An arginine in a loop of the ATP-grasp domain-containing protein from Acetobacter peroxydans marked one edge of the site addressed by a designed nanobody. The site continued from this loop across a short strand to neighbouring helices. All structures were computed, and every shift in binding was likewise a prediction, not a measurement.

Target sequence: MSAKGRSEILLERFLEGTLFSLETLGDGRALHAVGGFDVALSPLPHFVELSARWNGPVGRQYRDAAVAQIRQFGIGLGACHSEFIATADGPVLVEINYRSLGDGDEFLLDRLTHGNWFSAILDLHLGHALAEVIPRCTTTSTAETIYLAADTSGYLRDAPPSFVENKEDNGAVWCWYQALRHSGEHIEITHSNKDYVGALHLIASHETQLERARRDCLDRVRFSLSPAALDAGDCRKSG

Starting nanobody: QVQLQESGGGLVQAGGSLRLSCAASGNTFSTDTMGWYRQAPGKEREFVAAIYYDGVARYADSVKGRFTISRDNAKNTVYLQMNSLKPEDTAVYYCASLQGWYWGQGTQVTVSS

Computed backbone of the complex, before any changes:
């Protein structure tokens, strides 16, 4: 078997697996997984993230094996964002970043940790032991991010502005839509995260509440693309 | 999964000593960091001590010099030696596995004046 044949087999297994992340904290000697995201990707060949589910079934199943791989690779100081492919033979480490996750999900995680994500990272860098920090970073809620992407080139229409809502008592359902593009903008498809129109972040106490919130919020963030330039956007009052 | 069972709590007079034990199940003990936490009635659970897989220990300021954490990897057991006990040490003491965030059911320590 040639080395190229083995590389092709590994790539095929990568493409067949489910992507998940872990969000870990370390004090340079001990490691703790706060949680992670199960990631749904767009079809081949682009692999653009479509959604991320906090503590989904794939990440929960493989968490301990994935943590063991991170520990063998190296325990850092502060936050670590790691990406894995779940395969029949276990998780395969794809990427490890000794930093907090980004693209808005760091703010979701801060809310999931009751406003403690960034302060916990700071305290670890100040020399606090991991054992001292962890109690502030436990999570019990369900959560997800849904990325809304343009699927054709054109002029964006009816894109909603950003909003934040606390529904139900004590934030039992929290919705945050982050607008990344505005109505009237022209989008040229790149088949990357640059095609994102916005990101919808959801937190709920229970799965059924999360599913209901997803449906309700998705109805509010509808948009379309047209080939024609703006007609209504050029109409202005004197002033 | 990891299961943890604390023992060794009880009633002791101020100035006395107690030794807590935490027996762990599973294969990950020797690579995990173990911790002791405590919770007094009406208060939040607070950090007491932790011991890394290699035996290095960390302590809360309130117990430094009085408490000693140790581990026996052959027995999958963590110990908390508590000396010079004070009434404010009265709490339920919990053992935790940091890697997976597993907890025991706790053991009561009561320090009488």
């Amino acid at each position: 078997m040639s080395a190229k044949g083995r590389s092709e087999i590994l790539l095929e297994r990568f493409l067949e697996g489910t992507l998940f992340s872990l969000e870990t904290l370390g004090d340079g000697r001990a490691l703790h997984a706060v949680g992670g995201f199960d990631v749904a990707l767009s079809p081949l060949p682009h692999f653009v993230e479509l959604s991320a589910r906090w503590n989904g079934p794939v990440g929960r199943q493989y968490r301990d094996a994935a943590v063991a791989q991170i520990r063998q690779f190296g325990i850092g100081l502060g936050a670590c964002h790691s990406e894995f492919i779940a395969t029949a033979d276990g998780p395969v480490l794809v990427e490890i970043n000794y930093r907090s996750l980004g693209d808005g999900d760091e703010f979701l995680l801060d809310r999931l940790t009751h406003g403690n994500w960034f302060s916990a990272i700071l305290d670890l860098h100040l020399g606090h032991a991991l054992a001292e920090v962890i109690p502030r970073c436990t999570t019990t809620s369900t959560a997800e991010t849904i990325y809304l992407a343009a699927d054709t080139s054109g002029y964006l229409r009816d894109a909603p502005p950003s909003f934040v809502e606390n529904k139900e008592d004590n934030g039992a359902v929290w919705c945050w839509y982050q607008a990344l593009r505005h109505s009237g903008e022209h989008i040229e498809i790149t088949h990357s995260n640059k095609d994102y129109v916005g990101a919808l972040h959801l937190i709920a106490s229970h799965e059924t509440q999360l599913e209901r919130a997803r449906r309700d919020c998705l109805d509010r963030v509808r948009f379309s693309l047209s080939p024609a330039a703006l007609d209504a956007g050029d109409c202005r009052k004197s002033g | 999964q990891v299961q943890l069972q604390e023992s060794g709590g009880g009633l002791v007079q101020a100035g006395g000593s107690l030794r807590l034990s935490c027996a762990a199940s599973g294969n990950t003990f020797s690579t995990d960091t173990m911790g002791w936490y405590r919770q007094a009635p009406g208060k939040e659970r607070e950090f007491v001590a932790a011991i890394y897989y290699d035996g290095v220990a960390r302590y809360a300021d309130s117990v430094k010099g009085r408490f000693t954490i140790s581990r026996d990897n052959a027995k999958n057991t963590v110990y908390l030696q508590m000396n010079s006990l004070k009434p404010e040490d009265t709490a339920v003491y919990y053992c935790a596995s940091l890697q997976g965030w597993y907890w025991g059911q706790g053991t009561q320590v009561t320090v009488s004046s």

Numbering is sequential along each chain. The loop arginine, target R29, formed a salt bridge with nanobody D54 and lay against Y52 and V56, all in CDR2. Nanobody framework residues Y37 and F47, with L98 and W101 of CDR3, covered the target helix around A131 and I134. Each candidate was compared with its parent, the best design at that point.

The first candidate, T31R+Y52H+R58W+Y102Q, greatly reduced predicted binding. In the parent, Y52 had hydrogen-bonded to target D27 while resting against D27, R29 and A30, and CDR2 residue R58 had bonded to the backbone of target G127. T31 in CDR1 and Y102 in CDR3 had only grazed the target. The candidate could not be placed reliably, and no single substitution could be blamed.

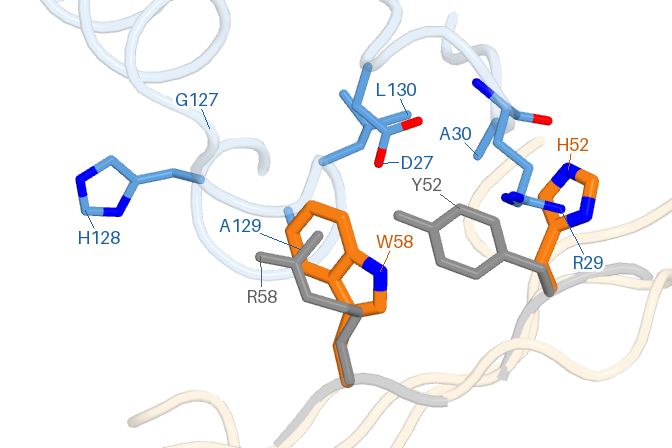
Y52H and R58W overlaid on the parent's pose near target D27, R29 and G127, with old side chains gray, new ones orange and target residues blue. Only one of the repeated predictions is pictured each time, with dashes for its possible hydrogen bonds; the text counts only contacts that most of the models share.

With T31V+Y52W+Q99N+Y102L, predicted binding was also sharply reduced. The substitutions enlarged the ring beside target D27 and shortened CDR3 residue Q99, which had contacted target V67. Either might have spoiled the fit, but no dependable complex emerged to show this.

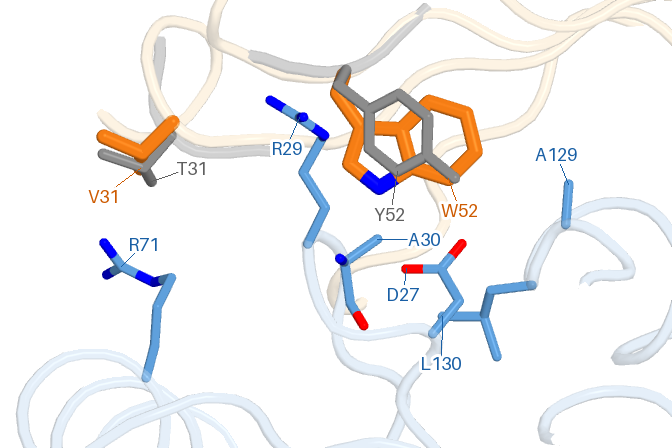
Y52W and T31V superimposed on the parent's pose, with target D27, R29, A30 and R71.

Y52E alone strongly reduced predicted binding. The new pose was uncertain, but glutamate would remove the aromatic surface that had met target R29 and A30, and put a negative charge where a hydroxyl had bonded to acidic target D27.

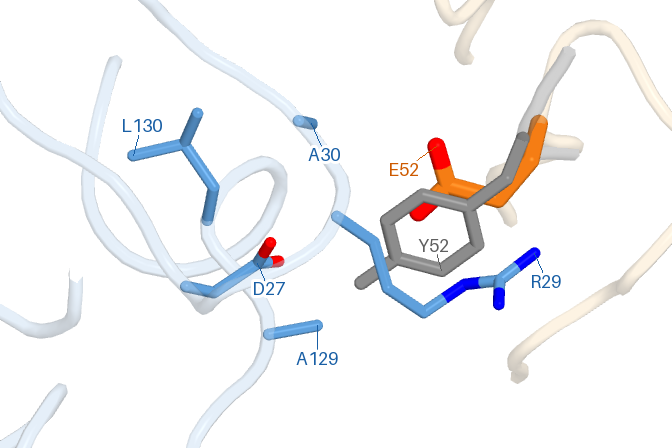
Y52E beside target D27, R29 and A30.

Y52D+D54R+L98I+Y102H gave a large reduction in predicted binding. No reliable pose was found. Charge repulsion was a plausible cause, since nanobody D52 would face target D27, and R54 would face target R29 where a salt bridge had been. The branched isoleucine might also have fitted target A131 and I134 less well than L98 had.

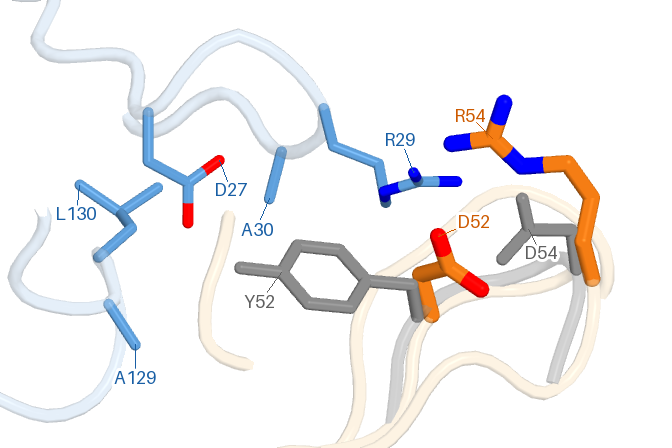
Y52D and D54R placed on the parent's pose near target D27 and R29.

Predicted binding was greatly reduced by Y52R. Although arginine could in principle pair with target D27, the nanobody had no well-defined placement. Both charges had now failed here, suggesting that the loop depended on the tyrosine's flat ring and hydroxyl more than on charge pairing.

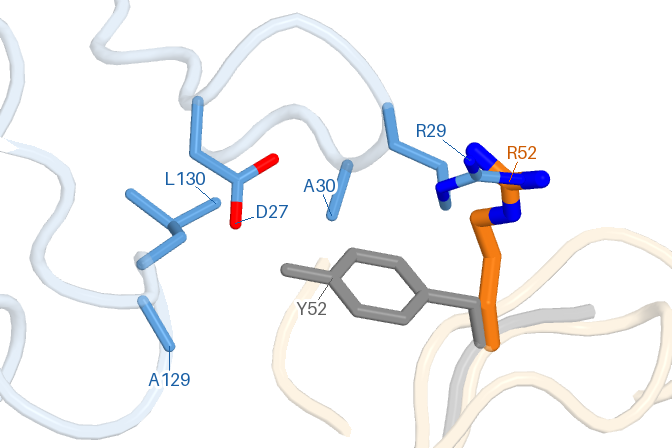
Y52R overlaid on the parent's pose, with target D27, R29 and A30.

For T31D+Y52W+Y53E+R58Y, predicted binding was severely reduced. The candidate replaced the side chains that had bonded to target D27 and G127, as well as Y53, a CDR2 residue at the fringe of target R29. Without a trustworthy pose, the two new acids could not be judged separately.

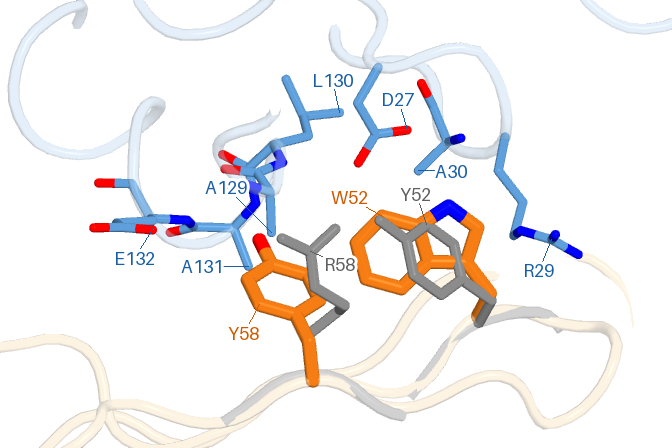
Y52W and R58Y set onto the parent's pose beside target D27, R29 and A129.

W101T, in CDR3, reduced predicted binding. Tryptophan had spanned target H32, I134 and P135, whereas threonine kept only H32 and added a hydrogen bond to the backbone of target A33. The backbones of nanobody Q1 and Q99 gained bonds to target D64 and A33, respectively, while R58 lost its bond to target G127. The new polar contacts apparently did not make up for the nonpolar surface that the indole had covered.

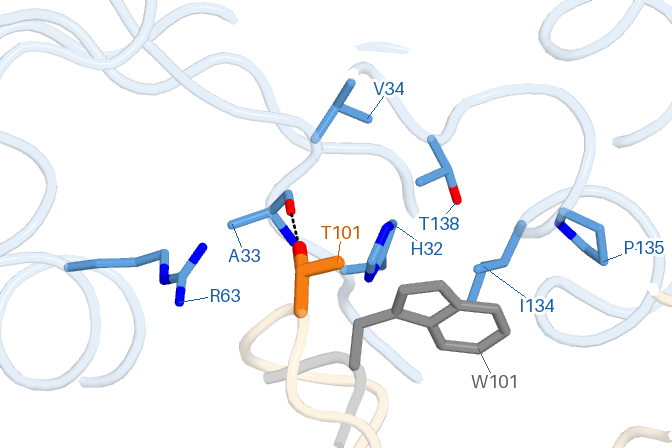
W101T among target H32, A33, I134 and P135.

T31R on its own caused a large reduction in predicted binding. Threonine had lightly brushed target R71, but arginine found no stable partner. The nanobody shifted, and its T33, Y37 and Y52 lost their packing against target A30, A131 and D27, respectively. Repulsion from target R71, or the added bulk, may have driven this movement.

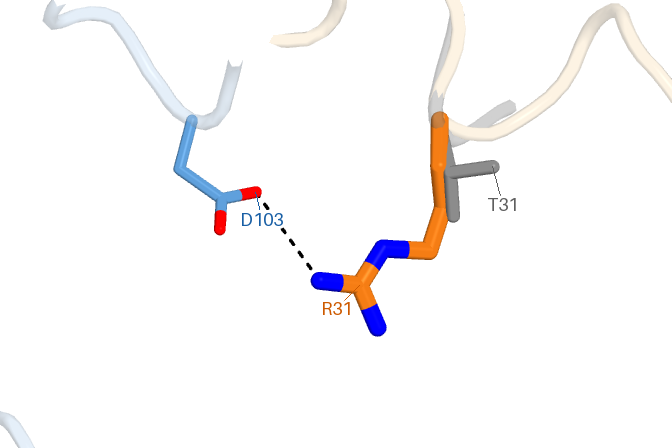
T31R near target D103, with the parent superimposed on the new pose.

T31W+Y52F+V56W+W101T strongly reduced predicted binding. The nanobody adopted a different pose, with W31 against target F107, F52 against target F107 and W174, W56 against target R111 and H114, and T101 against target L122. None of these positions kept its former partners. The new aromatic contacts appeared to be a poor exchange for the original site.

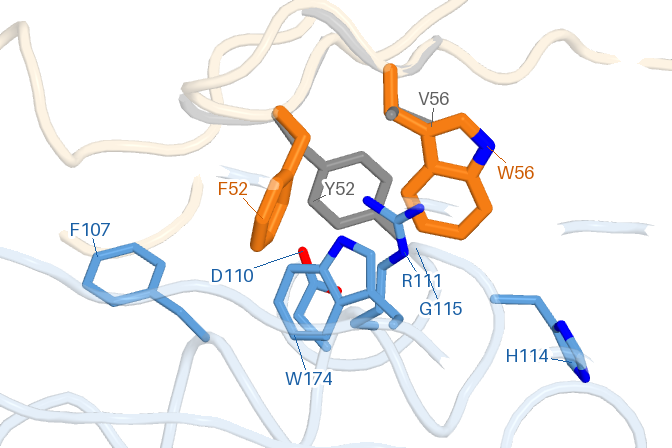
Y52F and V56W near target F107, R111, H114 and W174, with the parent overlaid on the new pose.

Predicted binding was reduced by T33D in CDR1. Aspartate preserved threonine's contact with target A30 and added a salt bridge to target R71, but nanobody Y52 no longer packed against target D27. That disturbance, or the cost of stripping water from a carboxylate, may have outweighed the new ion pair.

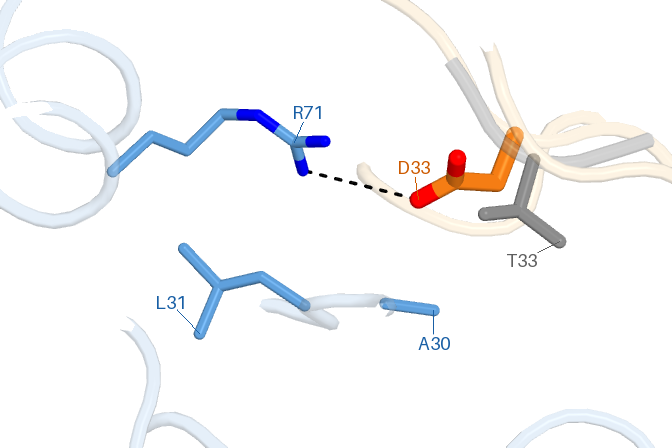
T33D with target A30, L31 and R71.

R58Y also reduced predicted binding. Tyrosine still lay against target A129 but lacked arginine's hydrogen bond to the backbone of target G127. Losing this bond with nothing in return was the simplest explanation.

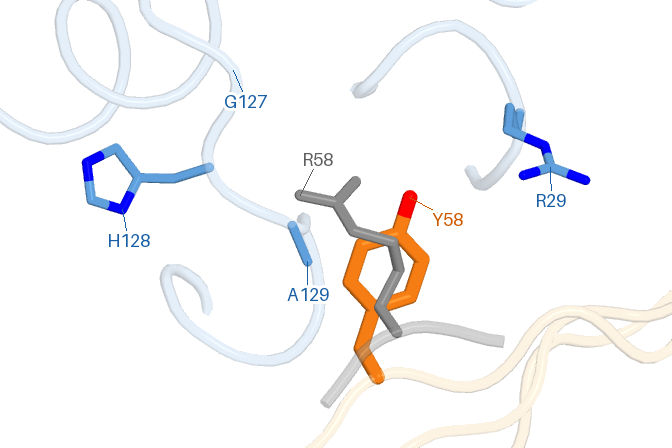
R58Y beside target R29, G127 and A129.

V56D improved predicted binding, and this candidate became the parent. Valine had simply rested against target R29, whereas aspartate kept that contact and added a salt bridge, joining nanobody D54 at the same arginine. The nanobody T31 backbone also gained a hydrogen bond to target R71. These gains seemed to outweigh changes at nanobody R58, which lost its bond to target G127 and now sat near the like charge of R29.

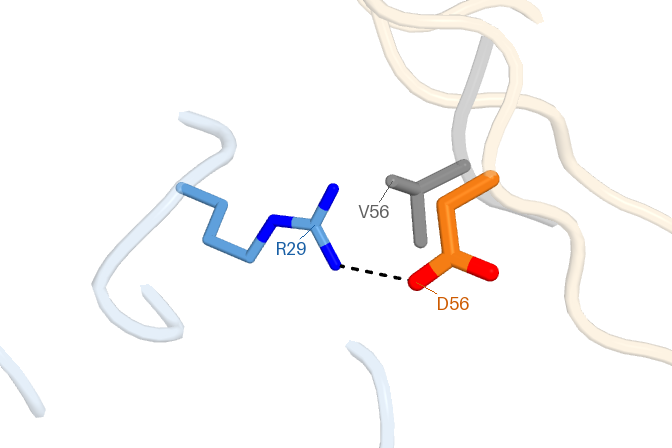
V56D next to target R29.

In the new parent, Y52L greatly reduced predicted binding. The complex could no longer be modelled with confidence. Leucine is nonpolar but offers neither a flat ring for target R29 and A30 nor a hydroxyl for target D27, so hydrophobicity alone appeared insufficient here.

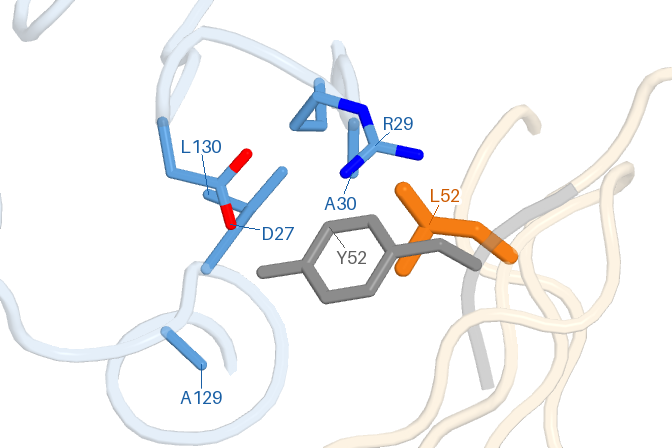
Y52L with target D27, R29 and A30.

Y52F+Y53W+D56V+Q99D left predicted binding sharply reduced. It removed the hydroxyl that bonded to target D27, undid the new salt bridge to target R29 and enlarged nanobody Y53. It also replaced Q99, which in this parent contacted target V67 and bonded to target R71 and the A33 backbone. No credible pose resulted, and the cost of losing the hydroxyl alone remained unknown.

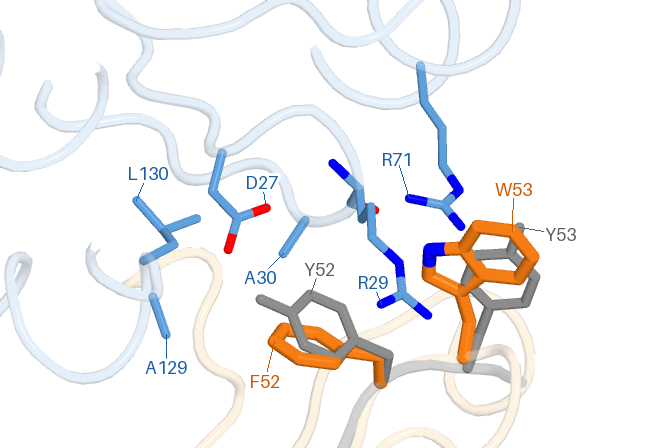
Y52F and Y53W superimposed on the parent's pose near target D27, R29 and R71.

With T31E+Y53D+R58I+Y102I, predicted binding was improved, and all four substitutions were carried forward alongside V56D. E31 retained threonine's packing and backbone hydrogen bond with target R71. I58 only skimmed target A129, but its predecessor's positive charge near target R29 was gone. D53 and I102 made no persistent contacts, so the bond from Y102 to target D64 disappeared. Elsewhere, nanobody L98 gained contact with target L130 and the Q99 backbone bonded to target H32, while Y37 lost contact with target P135 and G100 lost a backbone bond to target R63. Relief of repulsion and a more acidic surface facing target R29 and R71 may explain the gain, although none of the substitutions was tested alone.

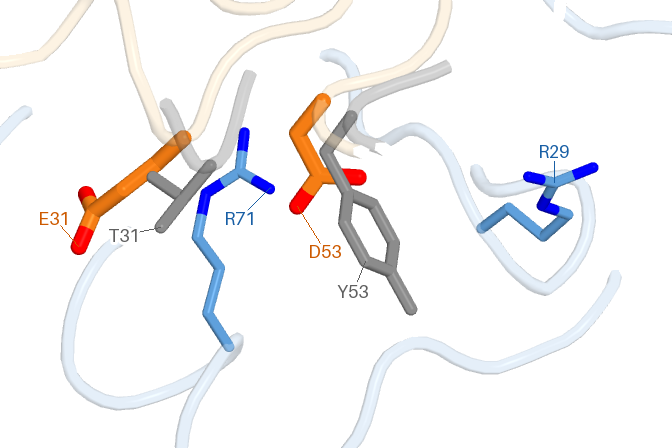
T31E and Y53D with target R29 and R71.

E31R+A50P+L98T+G100M greatly reduced predicted binding. R31 kept the backbone bond to target R71 but no longer packed against it. T98 likewise kept its backbone bond to target H32 and its contact with I134, yet lost target L130 and A131. In CDR2, P50 met target A131 more closely than alanine had, and D53 gained a salt bridge to target R71, while M100 in CDR3 scarcely reached target D64. The smaller, polar side chain at 98 and the positive charge at 31 were likely liabilities, the latter in keeping with T31R.

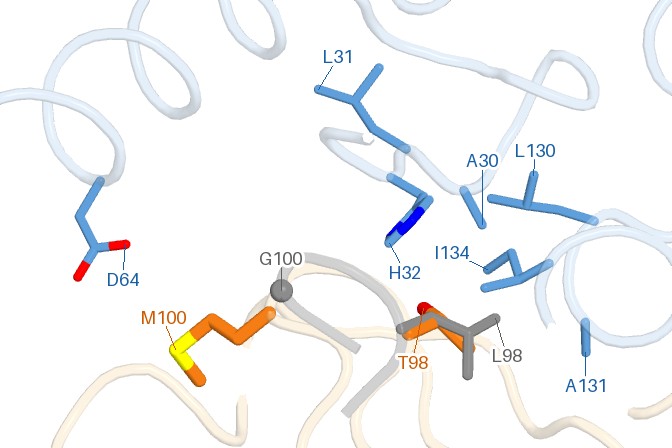
L98T and G100M among target H32, D64, L130, A131 and I134.

Predicted binding was strongly reduced for D54Y+I58A+L98Y+Q99V. The candidate gave up a salt bridge to target R29, put a bulky ring where leucine had fitted target L130, A131 and I134, and removed the glutamine that bonded to target R71. Its placement was too uncertain to distinguish these effects.

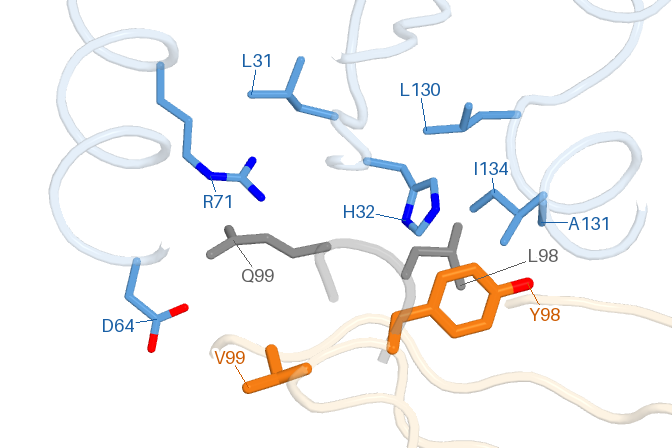
L98Y and Q99V overlaid on the parent's pose beside target H32, R71, L130 and I134.

The best design was therefore T31E+Y53D+V56D+R58I+Y102I. Its predicted binding was greatly improved over the starting nanobody, and its interface was modelled with confidence.

Final nanobody: QVQLQESGGGLVQAGGSLRLSCAASGNTFSEDTMGWYRQAPGKEREFVAAIYDDGDAIYADSVKGRFTISRDNAKNTVYLQMNSLKPEDTAVYYCASLQGWIWGQGTQVTVSS

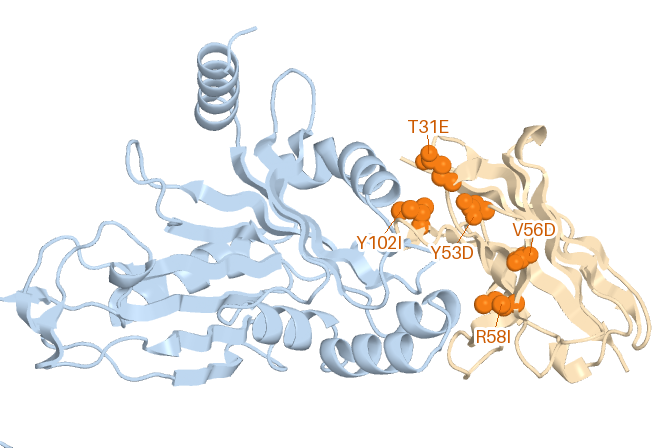
The whole final complex, with the target pale blue, the nanobody pale orange and side chains that differ from the start shown as orange spheres.

Overall, the predictions favored a binder that met the target's D27 to A30 loop with tyrosine at position 52 and paired target R29 with aspartates at 54 and 56. Against the nonpolar helix surface around target A131 and I134, they favored binder L98 and W101, supported by framework Y37 and F47. The backbones of binder L98 and Q99 bonded to the target strand at H32 and A33, while E31 and Q99 engaged target R71 and binder T33 rested on target A30.

The predictions disfavored every candidate that replaced binder Y52 or L98, shrank W101 or placed arginine at position 31. Negative charge helped at 56 but hurt at 33, although both formed salt bridges, so the preferred acid was one that reached a target arginine while leaving the neighbouring packing intact.